Side-chain requirements for a nanobody against a clostridial flavorubredoxin

A leucine set between a proline and a cysteine, in a Cys-Pro-Leu-Cys-Gly loop, was the most distinctive residue of the site studied here. The target was the anaerobic nitric oxide reductase flavorubredoxin of Clostridiaceae, possibly a single domain of it, and the binder was a nanobody. All structures and outcomes were computed by prediction rather than measured, and real binding may differ.

Target sequence: MDPAGYEVVPEAPSPIPSESATPMNTEMPTYVCTVCGYVYDPVAGDPDNGVDPGTPWEEVPSDWTCPLCGVGKDQFEQN

Starting nanobody: QVQLQESGGGLVQAGGSLRLSCAASGNTSSIKNMGWYRQAPGKEREFVAAIDKRGITGYADSVKGRFTISRDNAKNTVYLQMNSLKPEDTAVYYCASDGGKYWGQGTQVTVSS

In silico complex, binder last:
């Protein structure tokens, strides 16, 4: 019927059209123990020691210690 | 309860190698990681190395590249291979579970120059 050169084609992949790609991992950086090299990954947490998955570093309790070497948070650096 | 028993300590010349073993017994299914600490005379006990159930390892900077921790899951035993030993490595080496929840009695390692 009509030539519609500007017809919107349904997008097979659905980008998340809100704010850009949802770069989840960059919003919760990992922290590394400077004593032993253990990496705190907020996505995994440390659930065996009461830190649930999804806990950002700032919400990890101040008395939490590295599960490998036992040092406090003050010995960790952001990766 | 968990019991930890170290073995393999001794006297070795600088540049030499030694392998420590730590066998766990008792309620070993509850252990999340095992590792080694050491204490030299007049110094505080310090972390050396640890390994968890998945095989993730951690090392103190002073031993990284020289020491290797490994685990035999079937025997509930961890090993610390110590290469390129220095007099500064002289200490009592303690096996520990779960960051120090349980401790072995220690084994002496002496590195002579």
């Amino acid at each position: 019927m009509d030539p519609a050169g500007y017809e919107v084609v349904p997008e097979a992949p659905s980008p998340i059209p809100s704010e850009s790609a949802t770069p989840m991992n960059t919003e919760m950086p990992t922290y590394v123990c400077t004593v032993c090299g253990y990496v705190y990954d907020p996505v995994a947490g440390d659930p065996d020691n009461g830190v649930d998955p999804g806990t950002p570093w700032e919400e990890v309790p101040s008395d939490w210690t590295c599960p490998l070497c036992g040092v406090g948070k003050d010995q960790f650096e952001q990766n | 309860q968990v019991q930890l028993q170290e073995s393999g300590g001794g006297l070795v010349q600088a540049g030499g190698s030694l392998r420590l073993s730590c066998a766990a017994s008792g309620n070993t299914s509850s252990i999340k990681n095992m590792g080694w600490y050491r204490q030299a005379p007049g110094k505080e006990r310090e972390f050396v190395a640890a390994i968890d159930k998945r095989g993730i390892t951690g090392y103190a900077d002073s031993v990284k590249g020289r020491f290797t921790i490994s685990r035999d899951n079937a025997k509930n035993t961890v090993y610390l291979q110590m290469n390129s030993l220095k007099p500064e490595d002289t200490a009592v080496y303690y096996c520990a579970s779960d960051g120090g929840k349980y401790w072995g009695q220690g084994t002496q390692v002496t590195v002579s120059s």

Residues were numbered sequentially along each chain, not by an antibody scheme. Each mutant was built on the running best and compared with it; substitutions always refer to the binder.

N33I replaced Asn33 in CDR1, whose contacts were unknown because the starting design had no reliable placement on the target. The substitution was predicted to impair binding and was not kept. The mutant could not be placed reliably either, so no contact explained the loss.

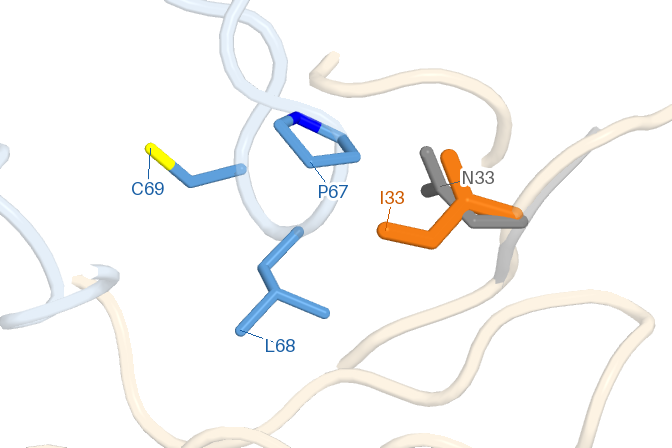
N33I near target Pro67, Leu68 and Cys69, with the old binder laid onto the new pose, the old side chain gray, the new one orange and target residues blue. In every panel, a dashed line is a polar contact in that particular model; the description keeps to bonds found in a majority of the models.

N33D exchanged the same asparagine for an acid of similar shape. The binder's predicted hold on the target was weaker, and Asn33 stayed. With the pose still uncertain, the cost could not be traced to a particular neighbour.

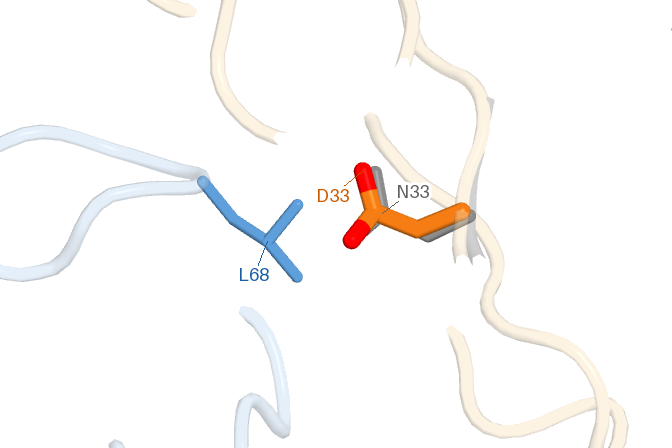
N33D near target Leu68, with the old binder laid onto the new pose.

G58M added a long, flexible side chain to CDR2, at a glycine with no established contacts. With it included, the binder was expected to underperform the running best. No dependable pose emerged to show why, and the glycine was retained.

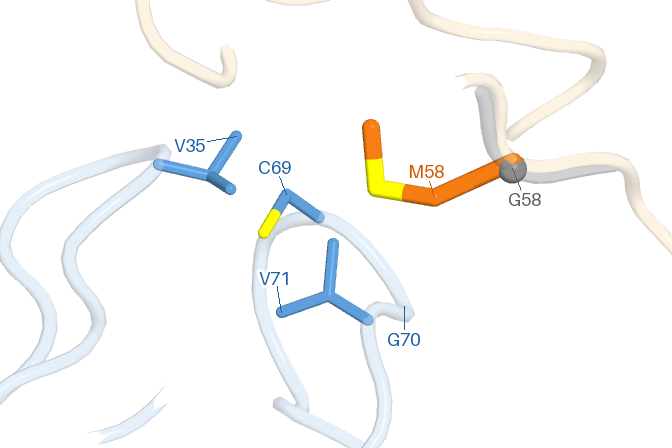
G58M near target Val35, Cys69, Gly70 and Val71, with the old binder laid onto the new pose.

D52S removed a negative charge from CDR2, where the partners of Asp52 were likewise undefined. It hardly moved predicted binding and was not adopted. A tie between two designs of uncertain placement said little about the position.

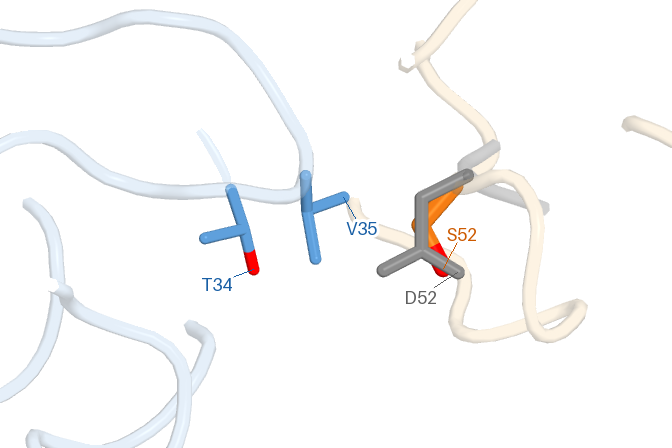
D52S near target Thr34 and Val35, with the old binder laid onto the new pose.

N33S shortened the still unplaced Asn33 to a serine. In this mutant the modelled hold on the target was stronger, and it became the running best. A credible complex now appeared, with Ser33 hydrogen bonding to the backbone of target Pro67. A small side chain probably let CDR1 approach the loop more closely than asparagine, aspartate or isoleucine had allowed.

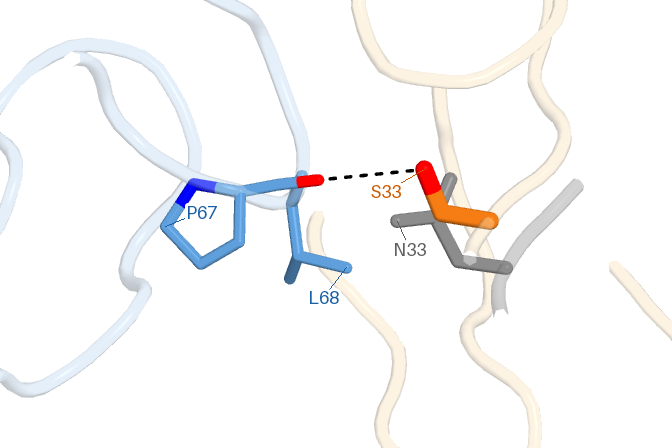
N33S beside target Pro67 and Leu68.

D52S was then tested on the Ser33 background, in which Asp52 rested against target Leu68. The mutant was predicted to fall far below the running best and was discarded. Its placement became uncertain, suggesting that serine was too short to support the leucine or lacked the carboxylate's ability to organise CDR2. The earlier tie had presumably reflected the absence of a defined interface to lose.

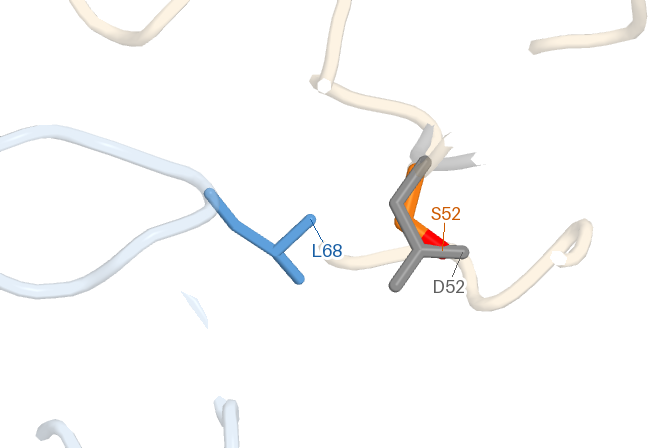
D52S beside target Leu68, with the mutant laid onto the earlier design's pose.

A50W+G58Y+G99H enlarged three small residues. Ala50 had packed against target Leu68, Gly58 had grazed Cys36 and Leu68, and Gly99 in CDR3 had brushed Leu68, Cys69 and Gly70. The combination greatly impaired predicted binding and was dropped. No trustworthy pose remained. The rings may have filled space needed by the target loop, although none could be blamed individually.

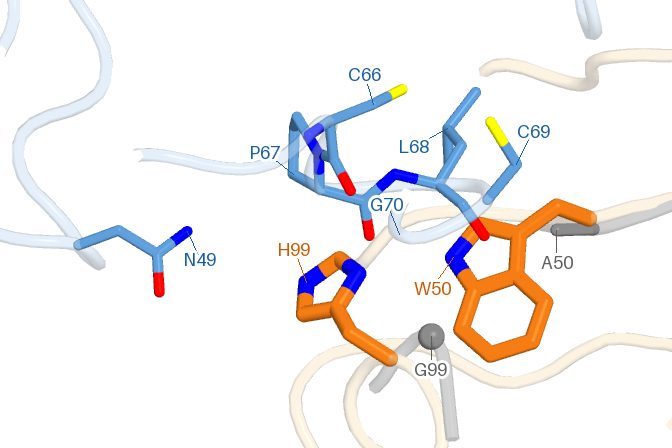
G99H and A50W near target Asn49 and the Cys66 to Gly70 loop, with the mutant laid onto the earlier design's pose.

R54H replaced a CDR2 arginine that had no consistent contact with the target. The computed hold was stronger, and the substitution was carried forward. His54 formed a hydrogen bond to target Asp48, while binder Lys32 lost its packing against that residue. The shorter, less flexible histidine probably presented a donor to the carboxylate more steadily than arginine had, so positive charge alone seemed insufficient here.

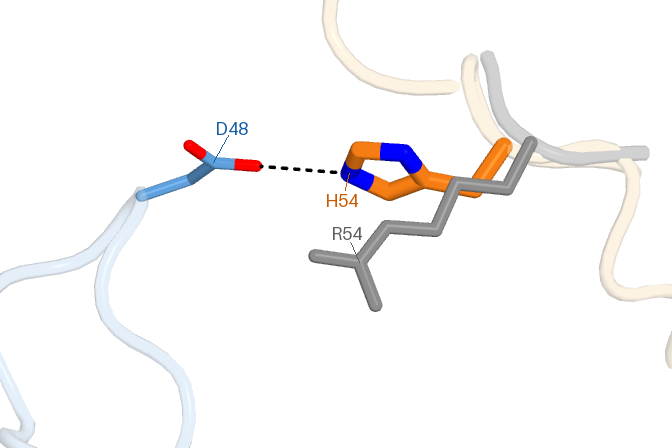
R54H beside target Asp48.

D52T+K53T+G58S introduced three small hydroxyl side chains into CDR2. Asp52 had lain against target Leu68, Lys53 had formed a salt bridge with Asp48, and Gly58 had lightly touched Cys36 and Leu68. With this set included, the binder was expected to trail the running best by a wide margin, and it was rejected. The complex was no longer well defined. Loss of the salt bridge and disturbance around Leu68 were both plausible causes, but could not be separated.

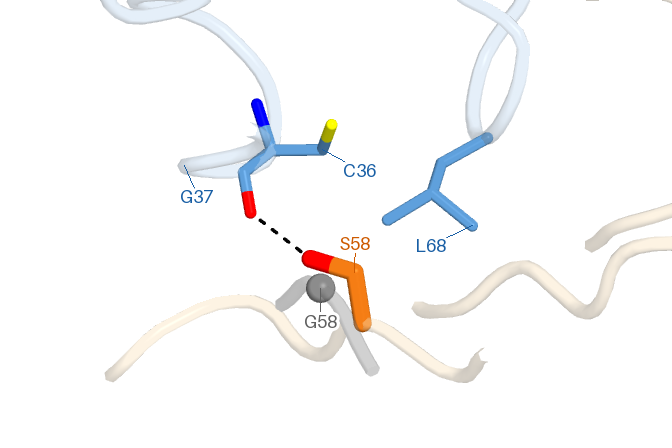
G58S near target Cys36, Gly37 and Leu68.

S33L put a bulky hydrophobic residue in place of the serine bonded to the backbone of target Pro67. Predicted binding was greatly impaired, so Ser33 remained. The mutant lacked a reliable pose. As with isoleucine earlier, the likely difficulty was too much volume close to the target's main chain.

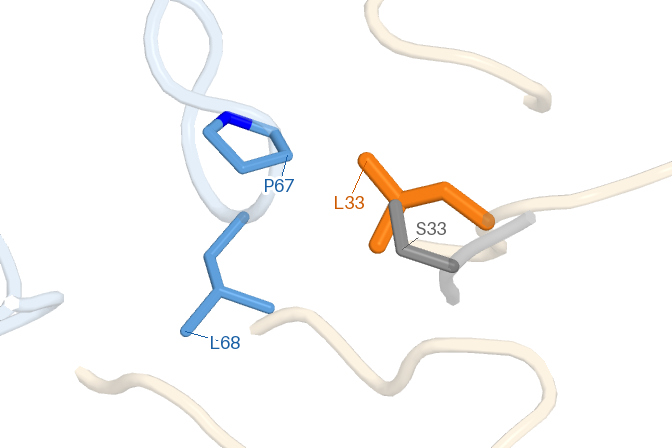
S33L beside target Pro67 and Leu68.

K101D reversed the charge of a CDR3 lysine that made no lasting target contact. The binder's modelled hold was essentially unchanged, and the substitution was not taken up at this stage. Asp101 found no steady partner either, consistent with a position outside the interface.

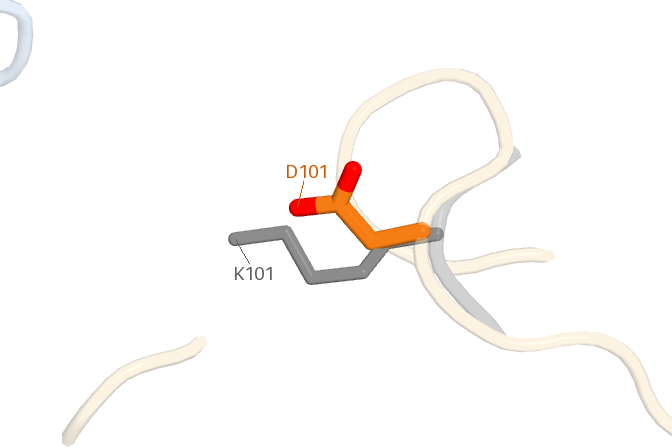
K101D, with no target residue close enough to be drawn.

K53Y replaced the lysine that formed a salt bridge with target Asp48. With tyrosine there, the binder was predicted to underperform the running best severely, and Lys53 was kept. Tyr53 still hydrogen bonded to Asp48 and also packed against it. These neutral contacts apparently could not make up for the charge pair, which indicated that the kind of interaction mattered more than simply reaching the aspartate.

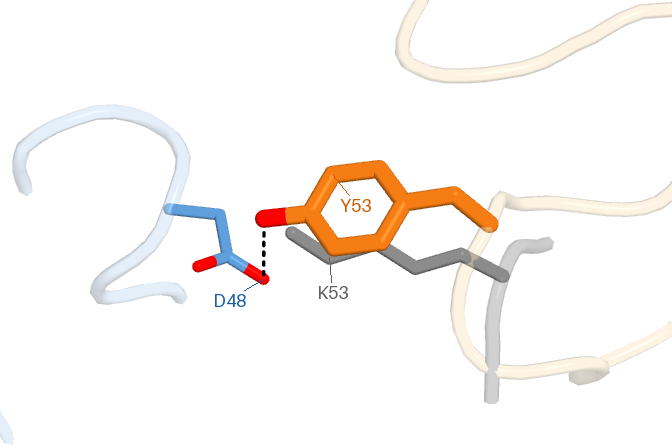
K53Y beside target Asp48.

S33D placed a carboxylate where the serine hydroxyl had bonded to the backbone of target Pro67. It sharply reduced predicted binding and was set aside. The binder again lost its defined placement. Aspartate is larger than serine and normally cannot donate a hydrogen bond to a backbone carbonyl, so both size and charge may have counted against it.

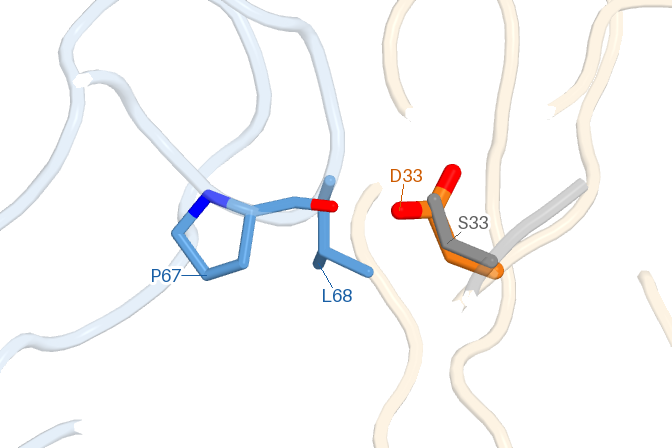
S33D beside target Pro67 and Leu68.

S33A+I51L+G99A made a modest change in each CDR. Ser33 had bonded to the backbone of target Pro67, Ile51 had grazed Leu68, and Gly99 had made only glancing contact with Leu68, Cys69 and Gly70. The predicted hold was stronger, and this mutant became the running best. Ala33 only brushed Pro67, Leu51 remained marginal to Leu68, and Ala99 packed against Cys69. The added methyl at position 99 may have helped, though its effect was not isolated. The serine hydrogen bond was dispensable in this combination, pointing to small size as the main requirement at position 33.

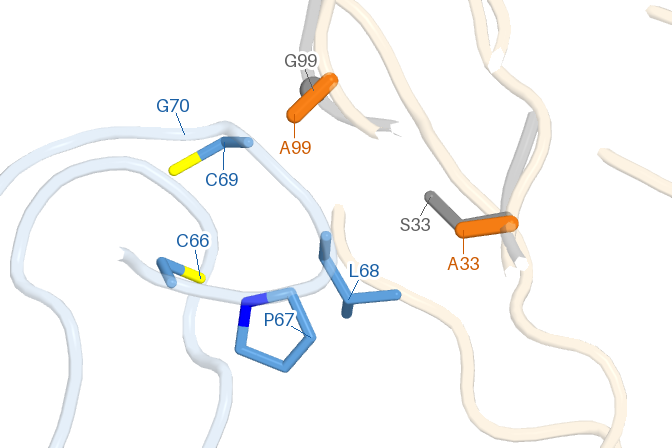
G99A and S33A around the target loop from Cys66 to Gly70.

I56V+Y59F+A99V altered three residues at the interface. Ile56 had skimmed target Leu68, Tyr59 had shared a main-chain hydrogen bond with Cys36, and Ala99 had packed against Cys69. With these substitutions the binder was expected to underperform the running best, and none was retained. Val56 grazed Tyr38 and Leu68, Phe59 preserved the main-chain bond, and Val99 packed against Leu68, Cys69 and Gly70. The contacts did not account for the decline; crowding by valine or loss of the tyrosine hydroxyl remained possibilities.

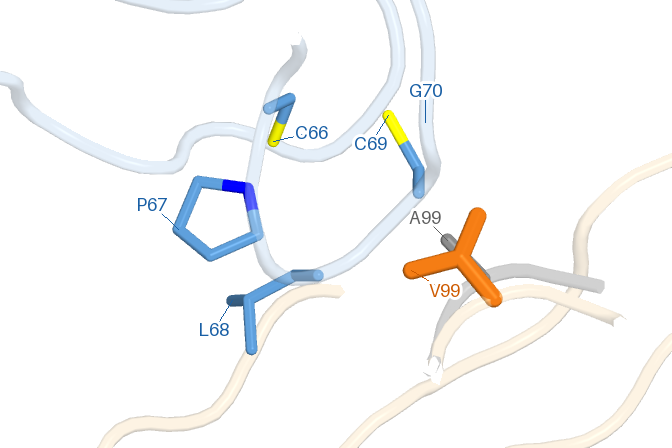
A99V against the target loop from Cys66 to Gly70.

K32R changed a CDR1 lysine that, in the running best, again packed against target Asp48 and also hydrogen bonded to its backbone and to Asn49. The substitution impaired predicted binding, and lysine was retained. Arg32 made the same contacts, leaving the difference unexplained, although its broad guanidinium group may have fitted less comfortably than the compact amine.

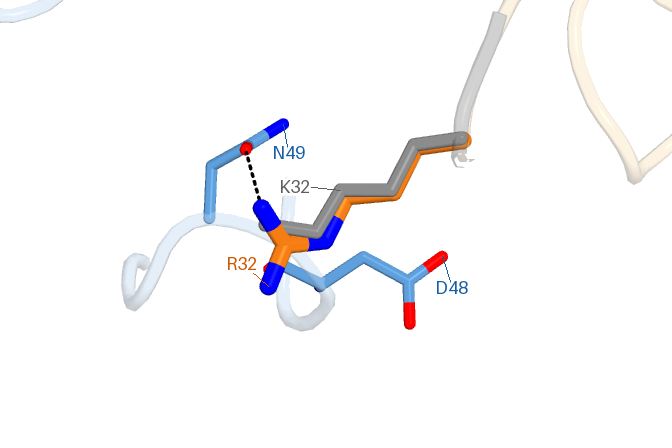
K32R beside target Asp48 and Asn49.

L51I+D98N+K101D restored the original isoleucine at a position that had only skimmed target Leu68, and altered two CDR3 residues without steady target contacts. The binder's computed hold was stronger, and all three substitutions were adopted. Ile51 still only skimmed Leu68, and neither Asn98 nor Asp101 gained a stable partner. An indirect effect on loop shape or charge distribution was possible, but the contacts offered no explanation. K101D alone had made little difference on an earlier background, and the other two were not tested separately.

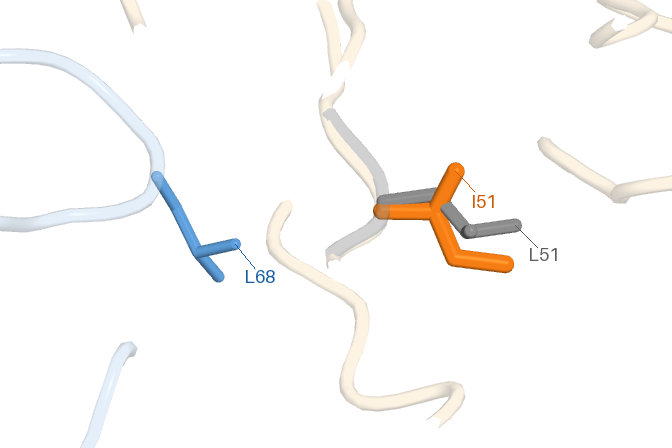
L51I beside target Leu68.

This mutant was the best design overall. It differed from the start by N33A+R54H+D98N+G99A+K101D, was predicted to bind far better, and had a confidently modelled interface.

Final nanobody: QVQLQESGGGLVQAGGSLRLSCAASGNTSSIKAMGWYRQAPGKEREFVAAIDKHGITGYADSVKGRFTISRDNAKNTVYLQMNSLKPEDTAVYYCASNAGDYWGQGTQVTVSS

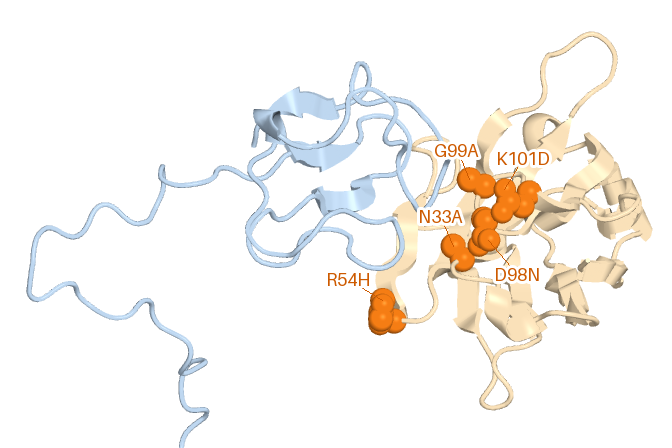
The whole final complex, with the target pale blue, the binder pale orange and side chains that differ from the start as orange spheres.

Taken together, the predictions favored a binder that fitted closely around the target's Pro67 to Gly70 loop. Binder Ala50 and Asp52 packed against Leu68, and Ala99 against Cys69. The framework contributed through Phe47, which covered target Val35, Cys36 and Cys69, and Tyr37, which bonded to the Cys69 backbone, although neither was varied. Binder Tyr59 added a main-chain bond to Cys36. At target Asp48 and Asn49 the models preferred polar donors: lysine at binder position 32, a salt-bridging lysine at 53 and histidine at 54.

The predictions also favored serine or alanine at binder position 33 and aspartate at 52. They argued against bulk or negative charge at 33, arginine at 32, tyrosine at 53 and the joint enlargement of positions 50, 58 and 99. The preferred binder offered compact side chains to the leucine-bearing loop and kept a positive charge paired with target Asp48.